# Substitutions in a minibinder against MORN repeat-containing protein 3

The target is MORN repeat-containing protein 3 from Diabrotica.

Target sequence: MPFFNRFDKTKISRTKQMEERTLKDGLRHTVFNTAKDKYVGDWKRNQKTGKGVLLTGDKDLYEGDFVDNYRHGFGVSAYYLPKHNVFALKYRGDWKNGKKEGRGLRVYPEVGFYIGHFKNGKRYGYGQMWYICGSFYDGDWVKDQREGLGLLVREDGNRYEGSW

Starting binder: SLKELAKKALKKALKELGLKVKEEELIKFFSSKAFMAREDFQIKAGDKELDVYILLLKKGDEAKLLVTIEVGGRTYVFIFKVEDLEKEN

Co-folded model of the target and the binder:
Amino acid sequence: MPFFNRFDKTKISRTKQMEERTLKDGLRHTVFNTAKDKYVGDWKRNQKTGKGVLLTGDKDLYEGDFVDNYRHGFGVSAYYLPKHNVFALKYRGDWKNGKKEGRGLRVYPEVGFYIGHFKNGKRYGYGQMWYICGSFYDGDWVKDQREGLGLLVREDGNRYEGSW
Amino acid sequence: SLKELAKKALKKALKELGLKVKEEELIKFFSSKAFMAREDFQIKAGDKELDVYILLLKKGDEAKLLVTIEVGGRTYVFIFKVEDLEKEN
Repeated sequence: MPFFNRFDKTKISRTKQMEERTLKDGLRHTVFNTAKDKYVGDWKRNQKTGKGVLLTGDKDLYEGDFVDNYRHGFGVSAYYLPKHNVFALKYRGDWKNGKKEGRGLRVYPEVGFYIGHFKNGKRYGYGQMWYICGSFYDGDWVKDQREGLGLLVREDGNRYEGSW
Repeated sequence: SLKELAKKALKKALKELGLKVKEEELIKFFSSKAFMAREDFQIKAGDKELDVYILLLKKGDEAKLLVTIEVGGRTYVFIFKVEDLEKEN
């Protein structure tokens, strides 16, 4: 029986798939440190590798790829909302050496959300940002700043094109 | 509850796109505490598979639920004021 049945029309979550695989194969590991992190997933030479789920002591959840203990490849991070007893999305997309990289979706809880490119953990290159106030930006970014050419559409519908 | 508001938001977005989803799919989607951060679960709508992400934005008293649906290579973004969702029952 394959642990990852990609042709099954009724797929289960990656977290649930990893838990089921780990339990069946006996690859369940718990990593304890000062933050009391918990990890379920693949290991190589005592380092997190391949697919895994990491829950930190601060209740940050990551599910995705690891290379040499770093988040790397594709992954989803989330944080716990104790009032509602659910996990809310922080970031979904590519990672490189523990930092957001490549394409992704990032939530800025008090500000808005961004879909676009990242470099070294910061918005970089082309991206779109929807603001909580209702504004929308479509354009270039450099180190988390709107820069270069971009279009801003305000909540009242007014449009501003220009250099940023 | 936030889960119930998220269900309302998703159903409104699906209706707007004309996508029919069986209740079993919705029950499975919302069965996890990480339903807003699911990576590997696609919701089936007939022959279509949807990548759904539900986002919460909150600043002071202002809160919004956003539903992002990826289908057919396109991304649709729906924005709902939480207070509007609370008033619709």

All structures and binding effects described here, however plausible, are computed rather than measured.

## Design 1: K58M

Binder K58, in strand 2, forms a backbone-to-backbone hydrogen bond with target P109. The K58M mutant is classified as affinity-neutral in the prediction, so the starting binder remains the incumbent, the design to beat. Methionine keeps the bond, although the pose shifts. A main-chain interaction probably makes few demands on the side chain.

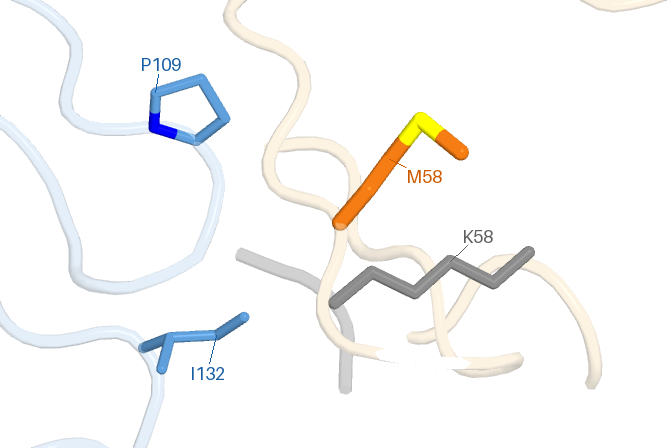
K58M beside target P109 and I132, with the old side chain gray, the new one orange and target residues blue. Here and below, any dashes link polar atoms that lie close in one sampled model; the discussion ignores those that don't recur across predictions.

## Design 2: V77M

Binder V77, in strand 4, rests against target F113 and W130. V77M is predicted to make a poorer binder than the incumbent and is set aside. Methionine retains only W130, the pose moves, and binder Y53 loses its hydrogen bond to target R92. Compact valine may fit these aromatic rings better than a long, flexible chain.

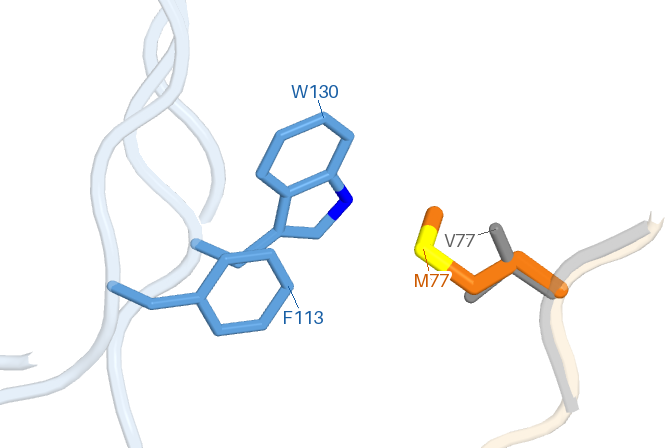
V77M with target F113 and W130, the old binder overlaid on the new pose.

## Design 3: L56Y

Binder L56, in strand 2, only grazes target L81 and V107. The modelled grip of the L56Y variant tightens, and it becomes the incumbent. Tyrosine settles against target L81, suggesting that its larger ring spans a gap that leucine leaves open.

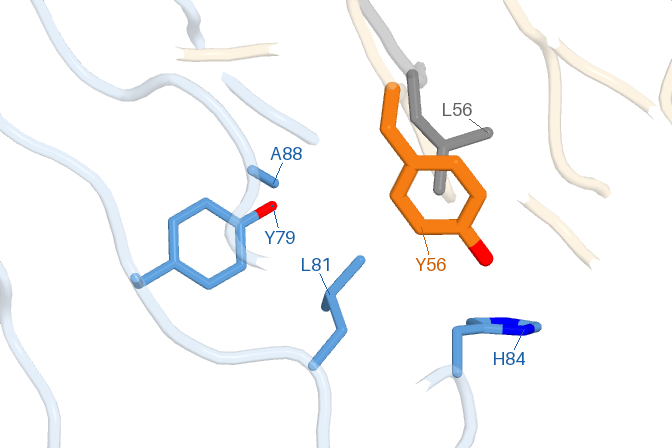
L56Y among target Y79, L81, H84 and A88.

## Design 4: K58Y

Tyrosine now replaces binder K58, the backbone partner of target P109. The K58Y variant brings no predicted gain or loss, and lysine stays. The ring adds packing against P109 and the hydrogen bond survives, but in the shifted pose binder A34 leaves target F87. Contacts gained and lost may cancel.

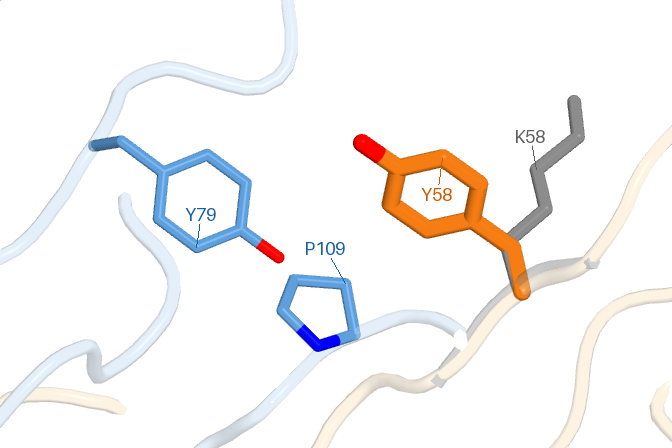
K58Y near target Y79 and P109.

## Design 5: L2A

Binder L2, in helix 1, lies against target H84. With L2A, the computed interaction is undermined, so leucine is retained. Alanine touches target H84 and V86, but the binder repositions, separating its K33 and A34 from their packing partners, target N85 and F87. Leucine's bulk plausibly supports a pose that seats this binder loop.

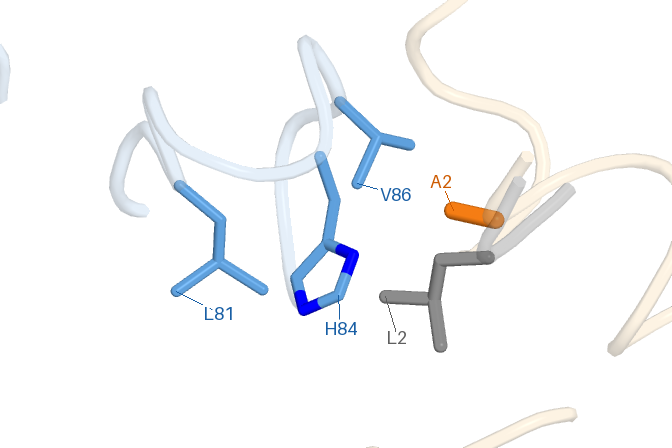
L2A alongside target L81, H84 and V86.

## Design 6: F41N

Binder F41 sits in a loop and has no stable target contact in the incumbent. Under F41N, predicted binding is far better, and the substitution joins L56Y in a new incumbent. Asparagine hydrogen-bonds to target R92, while binder L57 gains contact with target V107. The likely benefit is that a small amide, able to accept a hydrogen bond from arginine, replaces an unengaged hydrophobic ring.

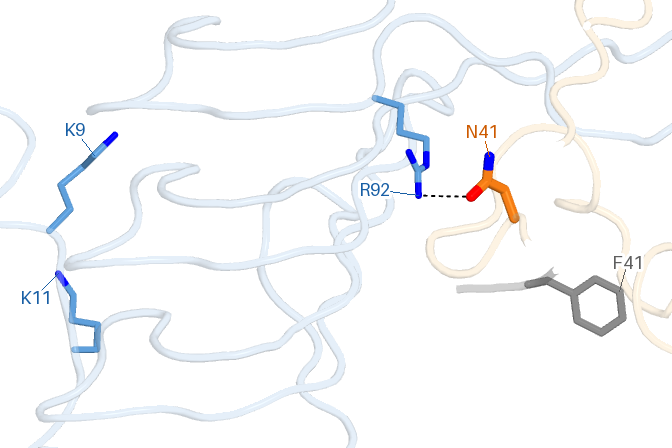
F41N with target K9, K11 and R92.

## Design 7: Q42K

Binder Q42, in strand 1, makes no lasting contact with the target. The prediction classes the Q42K mutant as affinity-neutral, and the incumbent stands. Lysine finds no partner either, so its charge is probably too distant to matter.

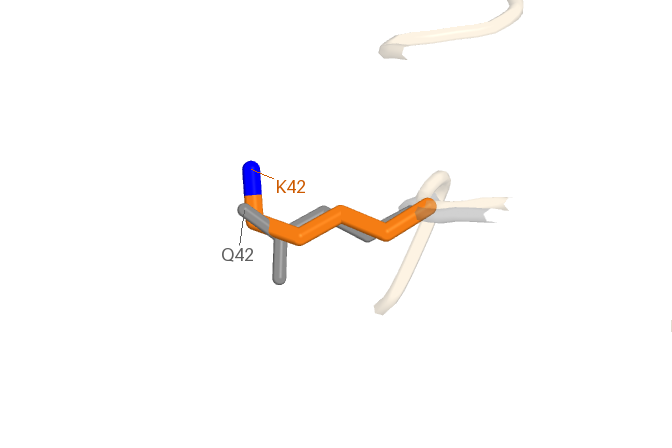
Q42K, with no target residue near enough to be drawn.

## Design 8: E39L

Binder loop residue E39 forms a salt bridge with target K51 and touches F74, but lies near the target's negatively charged E63. Its backbone hydrogen-bonds to target R92. E39L is expected to give a better binder than the incumbent and is carried forward.

Leucine keeps the backbone bond and nestles against target E63, F74, G75 and V76. Better packing and relief of charge repulsion apparently outweigh losing both the salt bridge and the contacts between binder Y53 and target R92.

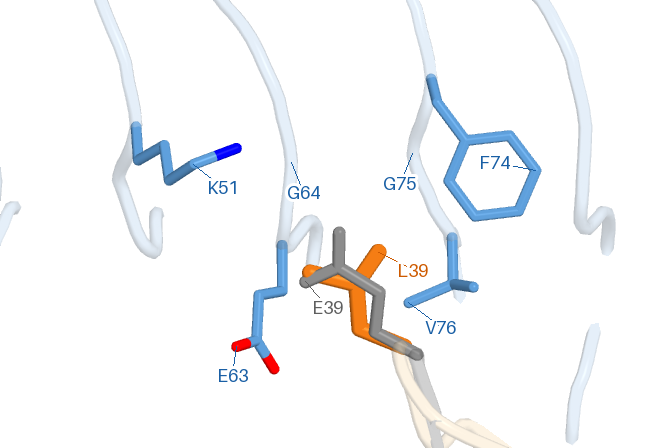
E39L amid target K51, E63, G64, F74, G75 and V76.

## Design 9: L39D

Binder L39 now covers target E63 and the stretch from F74 to V76. With L39D, the predicted grip loosens sharply, and leucine stays. Aspartate keeps the backbone bond but abandons that patch, touching target R14 and forming a salt bridge with R92. As with glutamate, an ion pair seems a poor exchange for hydrophobic packing here.

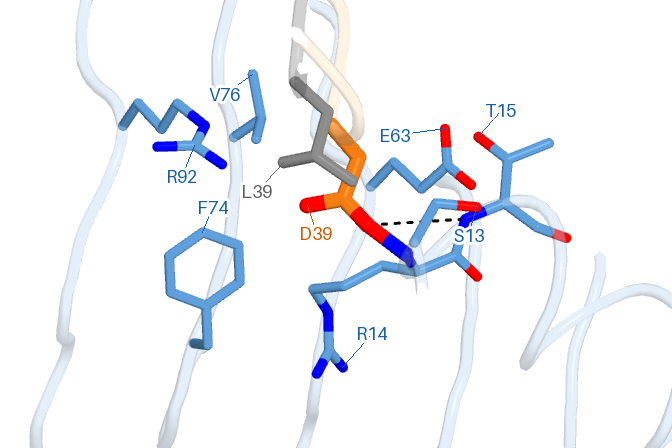
L39D with target residues including R14, E63, F74, V76 and R92.

## Design 10: L66F

Binder L66, in strand 3, leans on target F113. The L66F variant offers neither gain nor loss in computed binding and is not adopted. Phenylalanine keeps F113 and also reaches target I132. Leucine may already supply the hydrophobic cover this site needs.

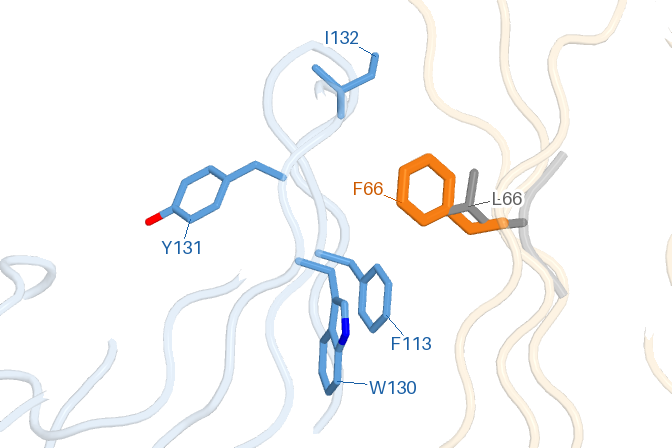
L66F beside target F113, W130, Y131 and I132.

## Design 11: N41E

Binder loop residue N41 lies against target R92 and hydrogen-bonds to it. Owing to N41E, the modelled interaction is severely undermined, so asparagine remains. Although glutamate could in principle pair with arginine, it merely brushes target N5, R6 and F7. The pose changes, and the backbone of binder R38 also loses its bond to R92. Taken with phenylalanine's showing, this suggests the site favors a short, neutral, polar side chain.

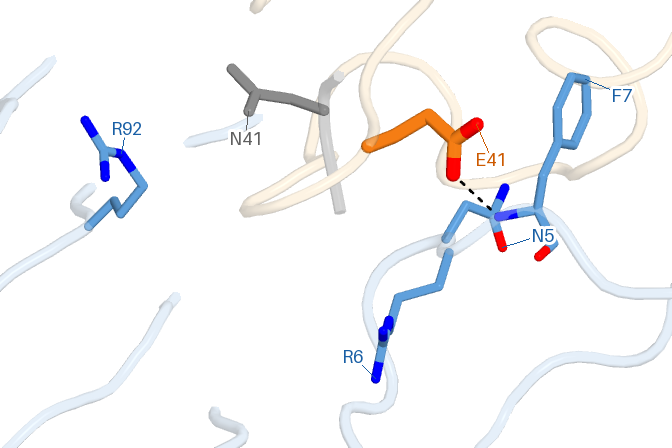
N41E with target N5, R6, F7 and R92.

## Design 12: L39W

Tryptophan replaces binder L39, the loop residue seated on target E63, F74, G75 and V76. Under L39W, predicted binding is essentially unaffected, and the incumbent holds. The ring trades target G75 and V76 for K51 and G64, preserving the other contacts. The patch appears to accept hydrophobic side chains of different sizes without rewarding extra bulk.

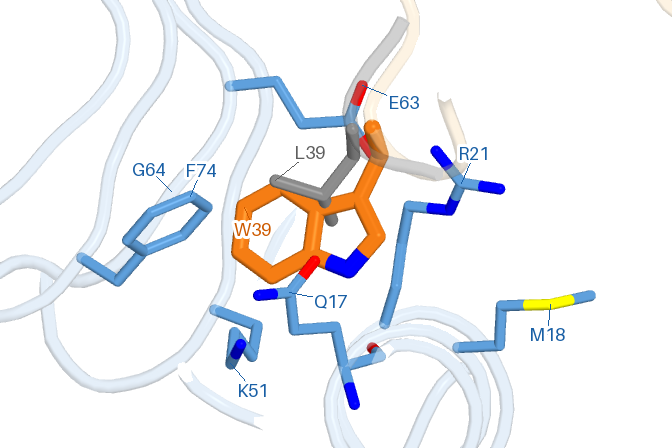
L39W near target K51, E63, G64 and F74, the old binder superimposed on the new pose.

## Design 13: K58R

Binder K58, bonded through its main chain to target P109, becomes arginine. The K58R mutant falls in the affinity-neutral class by prediction and is not kept. The bond persists, as with methionine and tyrosine, supporting the inference that the backbone does the work here.

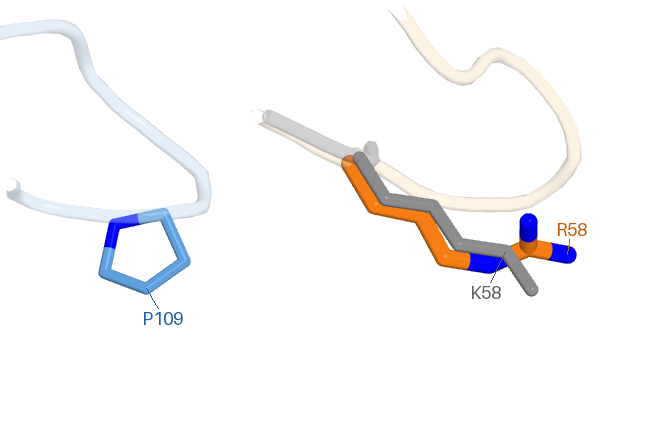
K58R next to target P109.

## Design 14: Y56W

Binder Y56, in strand 2, contacts target L81. With Y56W, the binder is expected to be on par with the incumbent, so tyrosine stays. Tryptophan extends over target L81, H84 and A88, while binder L57 loses target V107. Either aromatic ring seems large enough to engage L81, and further reach may come at a neighbor's expense.

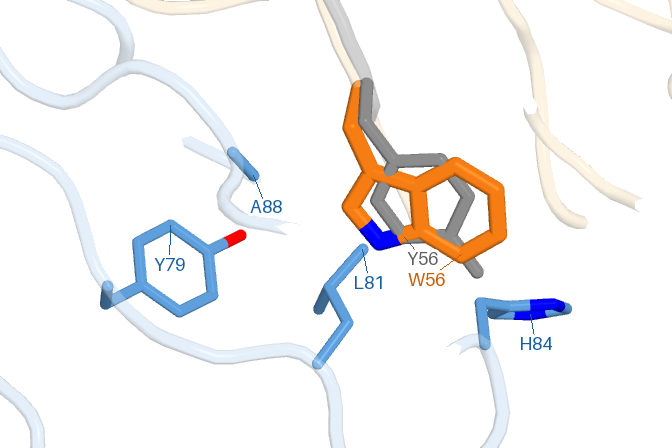
Y56W among target Y79, L81, H84 and A88.

## Design 15: M36R

Binder M36, in a loop, sits against target A88. The computed grip of the M36R variant loosens, and methionine is retained. Arginine finds no stable partner. The shifted binder picks up contacts with target P2 and F3, but its K33 and A34 release target N85 and F87, breaking a backbone hydrogen bond. A charged side chain probably cannot anchor the loop on this nonpolar spot.

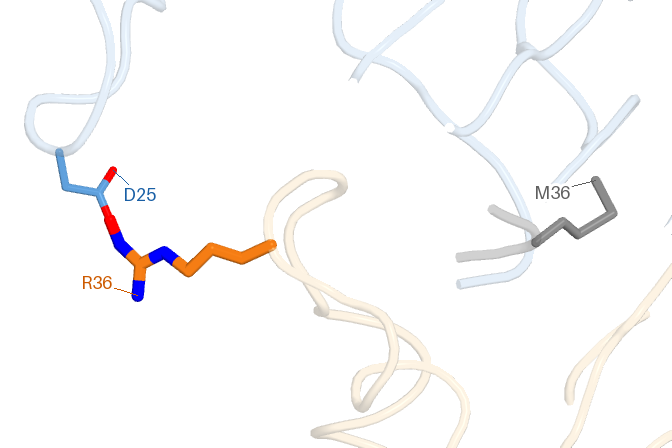
M36R with target D25, the old binder overlaid on the new pose.

## The final design: L56Y+F41N+E39L

The best design of the series carries L56Y+F41N+E39L. It is predicted to bind far better than the starting binder, and its interface is modelled with confidence.

Final binder: SLKELAKKALKKALKELGLKVKEEELIKFFSSKAFMARLDNQIKAGDKELDVYILYLKKGDEAKLLVTIEVGGRTYVFIFKVEDLEKEN

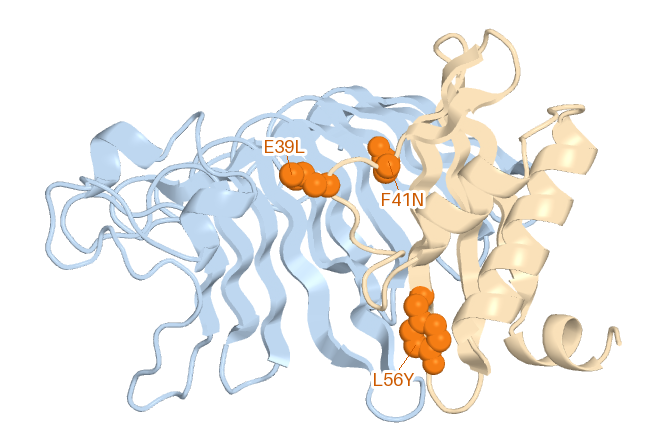
The whole complex, with the target pale blue, the binder pale orange and the L56Y+F41N+E39L side chains as orange spheres.

## What this target wants from a binder

In the binder's contact loop, the predictions favor asparagine at 41 to hydrogen-bond with target R92, and a hydrophobic residue at 39 to cover the patch around target F74, where leucine suffices. They also favor methionine at 36 against target A88 and leucine at helix position 2 against target H84. Both may help seat the loop along target N85 to F87.

On the binder's strands, the predictions favor an aromatic ring at 56 against target L81 and compact valine at 77 against target F113 and W130. Leucine and phenylalanine serve about equally at 66. Binder L55 and L57 cover the hydrophobic surface around target V107, although no substitution tests them. Position 58 supplies a backbone bond and tolerates every side chain tried.

The choices to avoid, by these predictions, are acidic residues at 39, glutamate or phenylalanine at 41, arginine at 36, alanine at 2 and methionine at 77. An added contact or salt bridge should always be weighed against what the rest of the interface gives up.